An isoleucine on one strand of the target, followed directly by a proline, offers a hydrophobic foothold beside a flank of loops and helices. The target is a putative pre-16S rRNA nuclease from the Patescibacteria group, possibly a single domain of it, and the binder is a 63-residue minibinder with three helices. All structures and effects on binding described here are computed, not measured.

Target sequence: MSDKIVKYLGIDWGEKRIGLSLGDSENKIAIPFKVVIEIDEILSAVKEEDIDEIIIGEPLAMNGDLTNKDKYLFFLEELRAEVDLPVKAFDERLSSKAADALSGDKKTKASRDAVAAMLILQSFFDRNL

Starting binder sequence: NDEFDEAVEKAIERLREFFEWLREGFSPEEAIEILRFLYRRASSPRIREFIRELLREVEEEAQ

Here is the predicted structure of the unmutated complex.
């Protein structure tokens, strides 16, 4: 085993927009990266950024049930089929609470999706690294 | 080691790109909270100093 730096892609999945974030095991900070619409853009990012592992949030409602469960699970299955690297689902409710603290009424929802992806990945770092 | 330095430089590059986006899409108060969130978690002195510079810029623009 080497002391290789692991490169992470964080994903905040939504039906219409997908937020992406980047981080690494050495610096342990997640940074918002971009917002995409299609899985092909994620595959491109994985190649371009030499991603080793994907952390994807579970879109949970306040009652704990998955929001858009069938669409989310289909996306997750498709993503796992397309990438040749680990994809770990992560409970994003802790991340959503931090995002609510940033709750301004900004109309650029795309910016918020990438920040949500940052919070997901950062929560993973905080608990696991 | 060169790999660690490259990771720090990449993170700074991504923060710079994010900062331009942040200035367009968020209020100064929101930008400050996001940057402070990142600052508290950054361990690299270079990354922390860079975030501190971004915070100063946002605070000056808020006047």
């Amino acid at each position: 085993m080497s002391d290789k730096i692991v490169k992470y892609l964080g994903i905040d999945w939504g039906e219409k927009r997908i937020g992406l974030s980047l981080g690494d095991s050495e610096n342990k900070i997640a940074i918002p990266f971009k917002v995409v619409i299609e899985i092909d853009e994620i595959l491109s990012a994985v190649k371009e950024e030499d991603i080793d592992e994907i952390i994807i949030g579970e879109p949970l409602a306040m009652n704990g049930d998955l929001t858009n469960k069938d669409k989310y699970l289909f996306f997750l299955e498709e993503l796992r089929a397309e990438v040749d690297l680990p994809v770990k689902a992560f409970d994003e409710r802790l991340s959503s609470k931090a995002a609510d603290a940033l709750s301004g009424d900004k109309k650029t929802k795309a910016s918020r999706d990438a920040v949500a992806a940052m919070l997901i990945l950062q929560s993973f770092f905080d608990r696991n690294l | 080691n060169d790999e660690f330095d490259e990771a720090v430089e990449k993170a700074i590059e991504r923060l710079r790109e994010f900062f331009e986006w942040l200035r367009e899409g968020f209020s100064p108060e929101e930008a400050i909270e996001i940057l402070r969130f990142l600052y508290r978690r950054a361990s690299s002195p270079r990354i922390r100093e860079f975030i501190r510079e971004l915070l100063r810029e946002v605070e000056e623009e808020a006047q």

The binder's first helix crosses that pair, target I31 and P32, while its second lies against target M118, L119 and Q122. Mutations always refer to the binder, and each variant is compared with the running best, initially the starting design.

## Variant 1: A11G/R41K

Where A11G/R41K is made, predicted affinity falls sharply. In the second helix, K41 keeps the arginine's contact with target Q122 and its salt bridge to D126. In the first, G11 loses the alanine's faint contact with target I31. So small a change hardly explains the result, although glycine may also destabilize the helix.

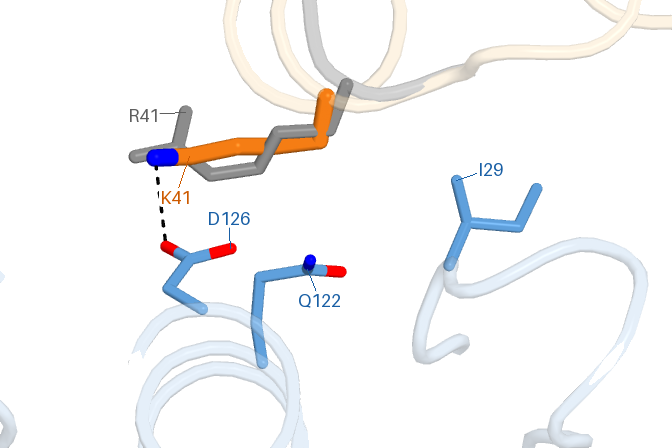
R41K near target I29, Q122 and D126, with the old side chain gray, the new one orange and target residues blue. In every panel, a dashed line is a polar contact in that particular model; the text goes by what most predictions agree on, which may be fewer bonds.

## Variant 2: L15K/E30M

With L15K/E30M, affinity will probably decrease greatly. Binder L15 rests on target I31, while E30, in the second helix, hydrogen-bonds to the backbone of target G104 and pairs with R112. The variant cannot be placed reliably, plausibly because it brings a charge to a hydrophobic contact and removes one from a salt bridge.

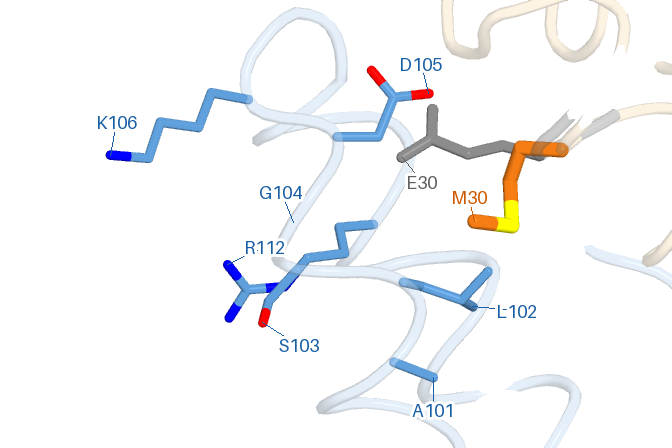
E30M beside target G104 and R112.

## Variant 3: L15R/G25L/I47L

The L15R/G25L/I47L variant, built from the running best, is predicted to be much the weaker binder. No dependable binding mode emerges. Arginine again puts a charge where leucine met target I31. Leucine adds bulk where G25 grazed target T108 and S111, and reshapes the third helix's contact with target N27 and I29. Any of these could contribute.

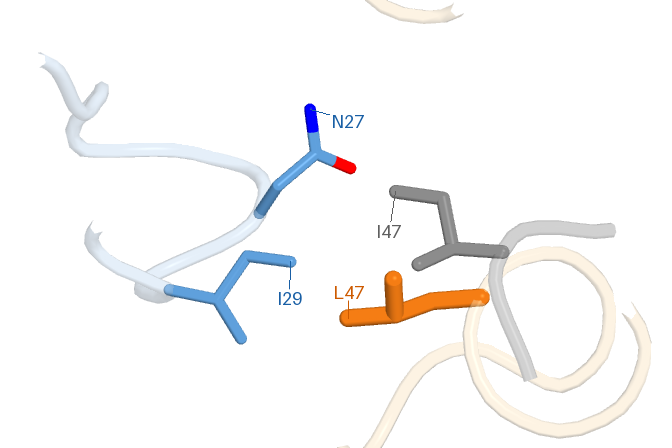
I47L near target N27 and I29, with the variant laid onto the earlier design's pose.

## Variant 4: E30Y/I34Q

Together, E30Y/I34Q pushes predicted binding far downward. Tyrosine cannot reproduce the salt bridge from binder E30 to target R112, and glutamine puts a polar amide where I34 lay against target L102. The modelled complex is uncertain, so harm to this end of the second helix is an inference from the old contacts.

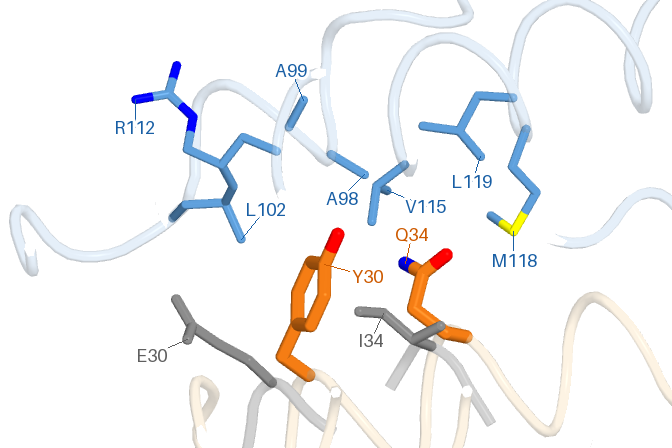
E30Y/I34Q near target L102, R112, V115 and M118.

## Variant 5: F4K/R41G

Where F4K/R41G is introduced, computed affinity drops steeply. Binder F4, early in the first helix, had leaned on target I5 and E26. Glycine at 41 removes the side chain that reached target Q122 and D126, and may loosen the second helix. The variant has no trustworthy placement, and the two effects cannot be separated here.

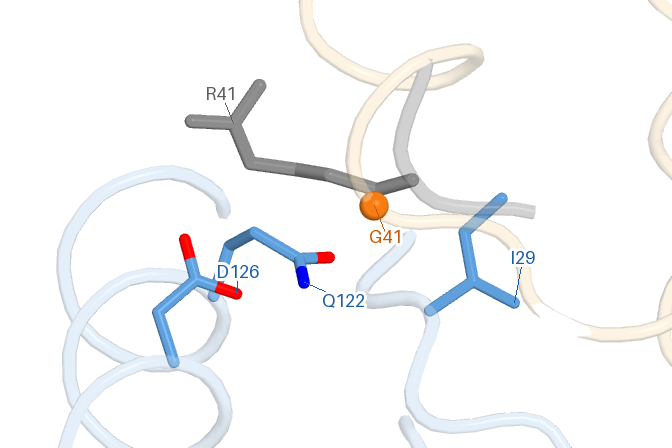
R41G opposite target I29, Q122 and D126.

## Variant 6: A7Y/F18V/G25Y

With A7Y/F18V/G25Y, a large decrease in affinity is expected. Tyrosines replace two small first-helix residues: A7, whose backbone hydrogen-bonds to target N27, and G25. Valine meanwhile shortens the side chain that covered target P32. Crowding and lost packing are both plausible, but the predicted arrangement is too uncertain to distinguish them.

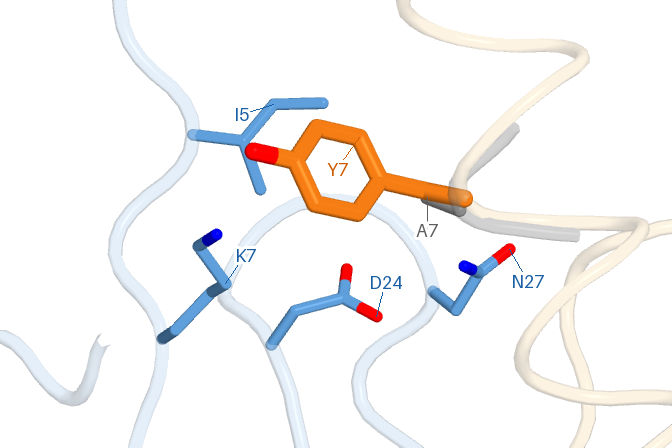
A7Y near target I5, K7, D24 and N27.

## Variant 7: G25D/L38K

Compared with the running best, G25D/L38K is modelled as a far weaker binder. It finds no well-defined position on the target. Binder L38, in the second helix, had touched target M118, a nonpolar partner that offers lysine no compensating charge. Aspartate also displaces the glycine ending the first helix, which may be needed for the turn.

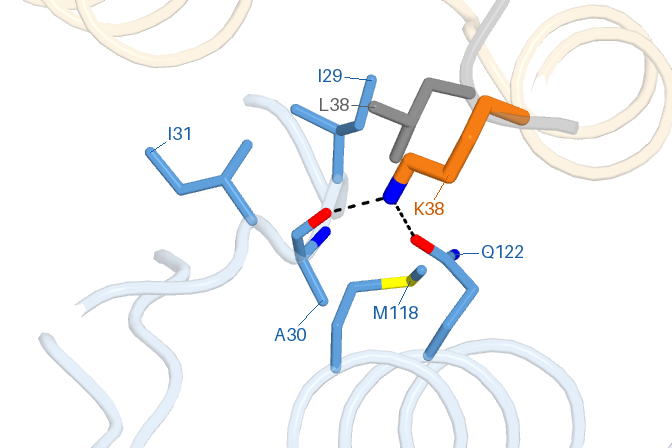
L38K near target I29, I31, M118 and Q122.

## Variant 8: E3M/F37M

The pair E3M/F37M drives predicted binding strongly downward. Methionine cannot make the hydrogen bond from binder E3 to the backbone of target I5. At 37 it remains hydrophobic, but lacks the broad ring that spanned target M118, L119 and Q122. Shape may therefore matter here, although no reliable complex is available to show it.

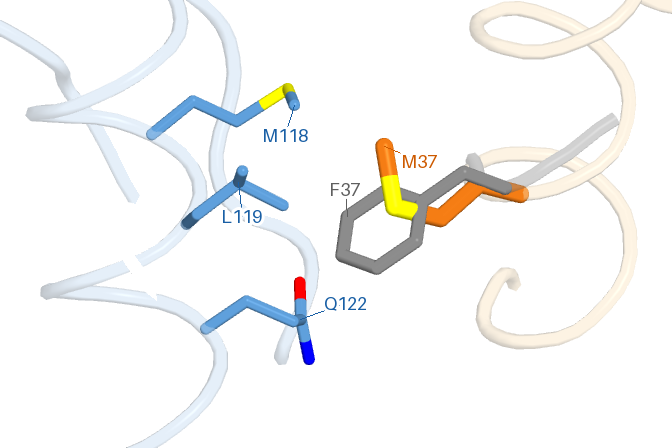
F37M facing target M118, L119 and Q122.

## Variant 9: F26R/E30G

Where F26R/E30G is made, modelled affinity declines markedly. From the loop after the first helix, binder F26 had covered target S111, R112 and V115, whereas arginine only brushes S111. G30 makes no lasting contact, giving up the links to target G104 and R112. Losing both neighbouring attachments probably releases this edge of the interface.

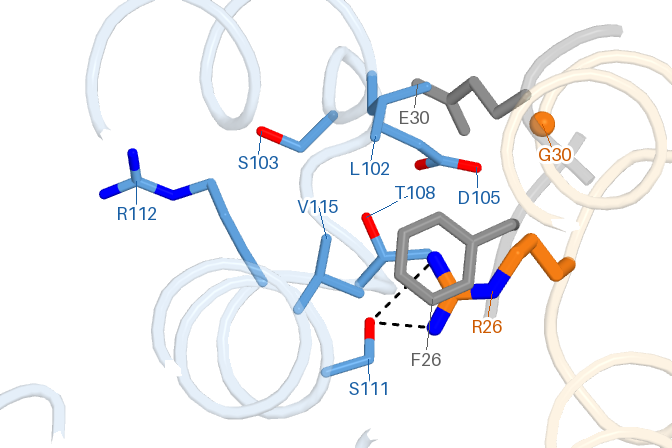
F26R/E30G near target L102, S111, R112 and V115.

## Variant 10: R14S/E33L/A42D

With R14S/E33L/A42D, affinity will probably fall a long way. Binder R14 lay across target L22, I31 and F33 and paired with E49, a combination beyond serine's reach. Leucine changes the second helix's contact with target L102, and aspartate brings charge to the loop position beside target I29. The variant's placement is unresolved, as is each mutation's share.

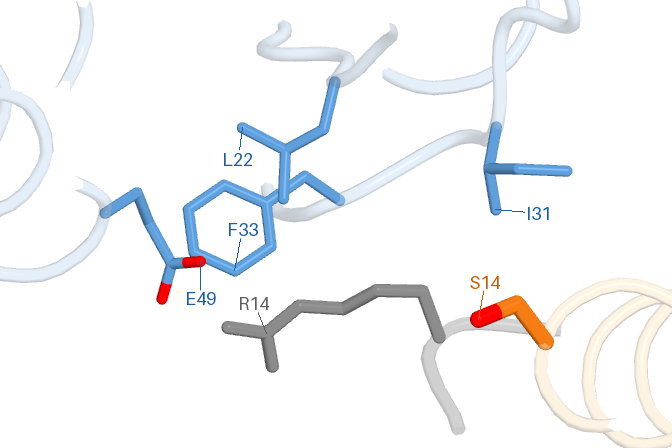
R14S near target L22, I31, F33 and E49.

## Variant 11: L15F/G25A

The L15F/G25A variant is predicted to bind much more weakly than the running best. It yields no convincing complex, even though neither mutation adds charge. Phenylalanine may be too bulky against target I31, or even a methyl group may disturb the turn at binder position 25. Every replacement tried at either position has fared poorly, though never alone.

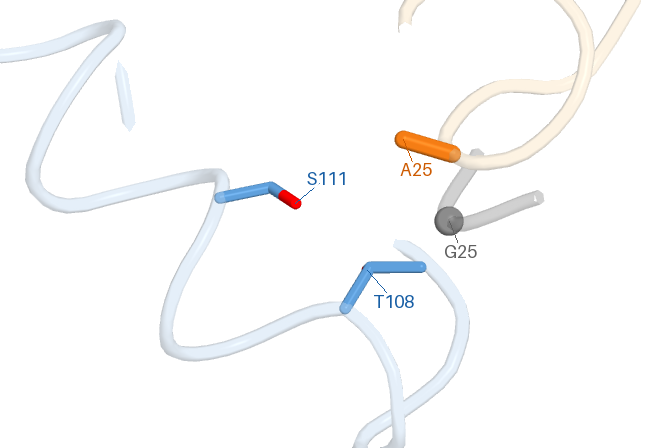
G25A beside target T108 and S111.

## Variant 12: A11I/E30S

Taken together, A11I/E30S moves predicted binding downward. Binder I11 makes fuller contact with target N27 and I31 than alanine did, but the backbone hydrogen bond from A7 to N27 disappears. S30 and its binder neighbour S27 hydrogen-bond to target D105, while the links to G104 and R112 are lost. The new contacts apparently do not compensate.

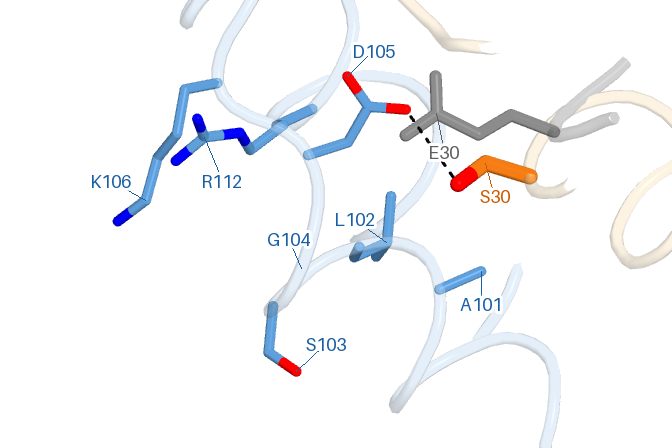
E30S near target G104, D105 and R112.

## Variant 13: W21F/I34T

Where W21F/I34T is introduced, predicted affinity slips. In the first helix, W21 touched target V35, S111 and A114 and hydrogen-bonded to S111. Phenylalanine, lacking the indole nitrogen, keeps only the packing against S111. T34 meets target M118 instead of L102. Both side chains are smaller, so reduced burial is a possible cause.

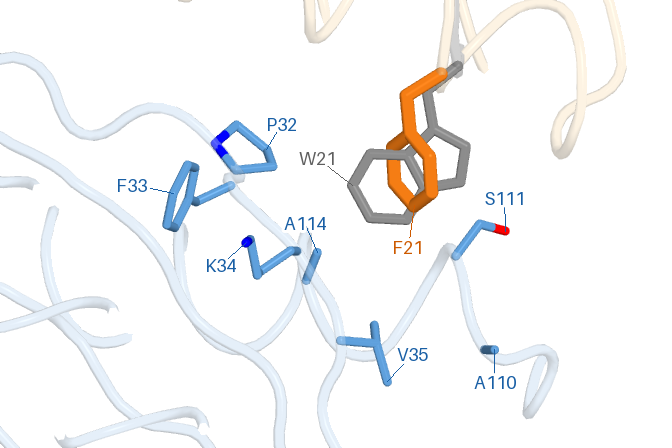
W21F near target V35, S111 and A114.

## Variant 14: W21F/L38I

With W21F/L38I, affinity will probably increase. F21 makes no persistent contact here, but I38 retains target M118 and also reaches I29. Elsewhere, binder F4 loses target I5. Since W21F is shared with the previous variant, the difference between them points to keeping I34, gaining I38, or both. W21F/L38I is carried forward in the new running best.

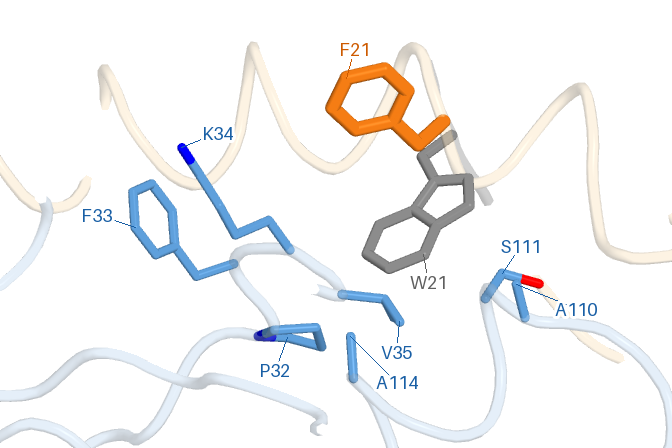
W21F near target P32, V35, S111 and A114.

## Variant 15: A7M/F18M

Built on the new running best, A7M/F18M is the weaker binder in the prediction. M7 reaches target I5, K7 and D24, though the backbone hydrogen bond to N27 is absent. M18 touches target I31 as well as P32. These broader contacts do not explain the decline; flexible methionines may cost more to fix in place.

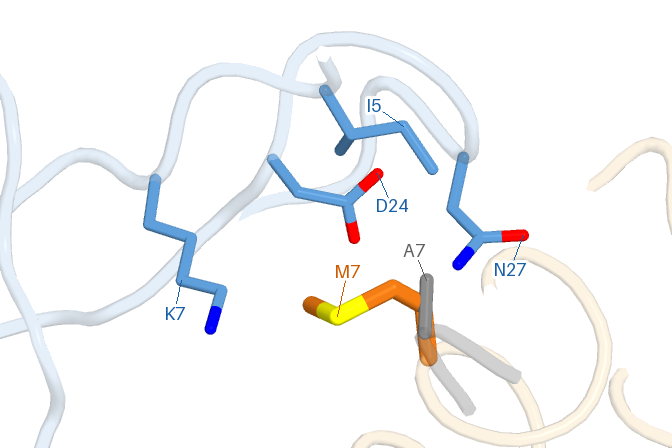
A7M near target I5, K7, D24 and N27.

## Variant 16: K10R/E13R

The combination K10R/E13R pushes predicted binding upward. Binder K10 had formed a salt bridge with target E49, whereas R10 lies against the similarly charged target K7. Position 13, also in the first helix, has no stable target contact before or after. The contacts thus do not account for the gain. Both mutations join the running best.

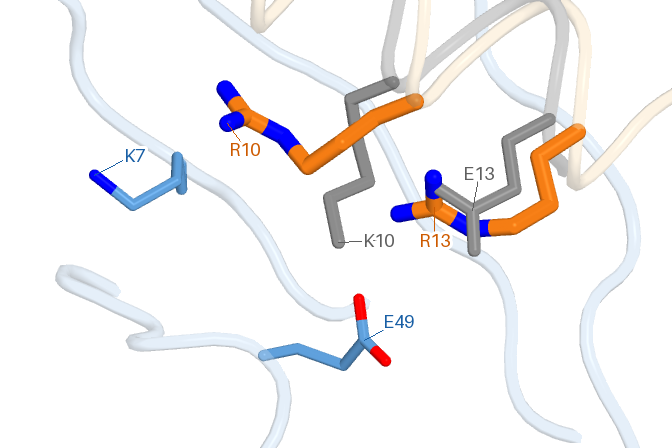
K10R/E13R with target K7 and E49.

## Variant 17: F4Y/R14K/I47D

Where F4Y/R14K/I47D is made, computed affinity falls sharply. The variant cannot be positioned with confidence. Tyrosine adds a hydroxyl to the ring beside target E26. Lysine keeps the charge suited to target E49, but may not reproduce arginine's packing on L22 and I31. Aspartate replaces a hydrophobic contact with target N27 and I29, perhaps the harshest change chemically.

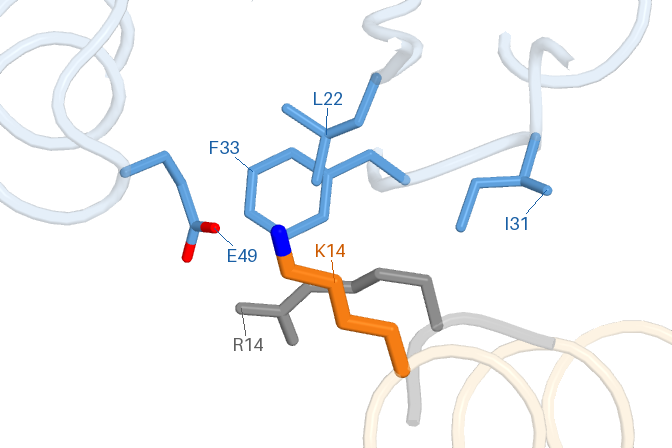
R14K near target L22, I31, F33 and E49.

## Variant 18: F4K/E9D/A11N

With F4K/E9D/A11N, affinity is expected to increase. K4 still lies against target E26, and position 9 remains without a regular partner. Where alanine scarcely reached target I31, N11 contacts I29 and I31 and hydrogen-bonds to D24. Binder F21 also gains target A114, and F37 gains A99.

The asparagine is a plausible contributor, since it supplies a polar bond that neither glycine nor isoleucine could, but it is not tested alone. The presence of F4K here suggests that R41G was the greater liability in variant 5, although the backgrounds differ. All three mutations are kept.

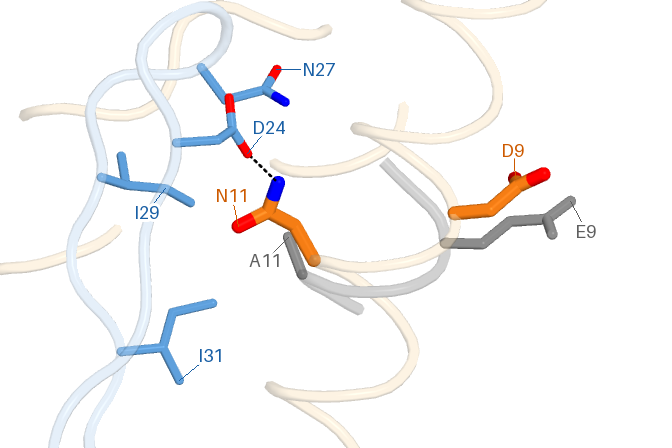
A11N/E9D with target D24, N27, I29 and I31.

## The final design and its site

Variant 18 is the best design overall. It differs from the start by F4K/E9D/K10R/A11N/E13R/W21F/L38I and is predicted to bind far more strongly, with a confidently modelled interface.

Final binder sequence: NDEKDEAVDRNIRRLREFFEFLREGFSPEEAIEILRFIYRRASSPRIREFIRELLREVEEEAQ

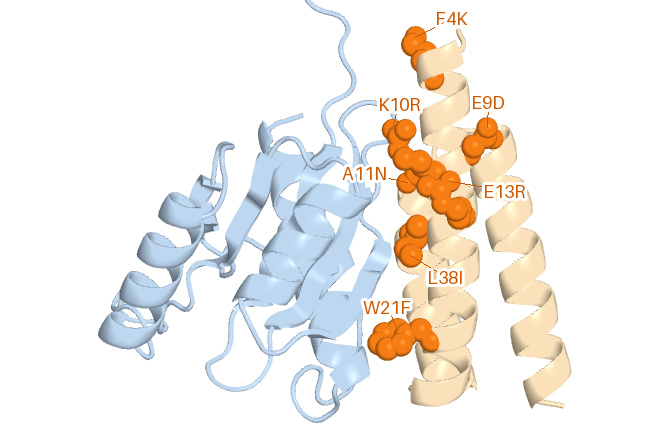
The final complex, with the target pale blue, the binder pale orange and side chains that differ from the start shown as orange spheres.

Because mutations always came in groups, preferences at individual positions remain inferences. Around target I29, I31 and P32, the predictions favor hydrophobic cover from binder L15, F18, I38 and I47, with I38 also reaching target M118. They favor an aromatic F37 across target A98, A99, M118, L119 and Q122, and phenylalanines at binder positions 21 and 26 near target S111, A114 and V115.

The favored polar residues combine packing with a specific partner. Binder N11 bonds to target D24, R14 pairs with E49, R41 pairs with D126, and E3 bonds to the backbone of I5. Binder E33 hydrogen-bonds to target S103 in the final complex. E30 no longer shows a steady contact there, but every variant replacing it was predicted to be weaker.

The predictions weigh against charge at binder positions 15, 26, 38 and 47, polar replacements for I34, large side chains at 7, and the loss of G25 or R14. They favor a compact hydrophobic face bordered by well-matched polar groups, and additional contact alone does not reliably improve it.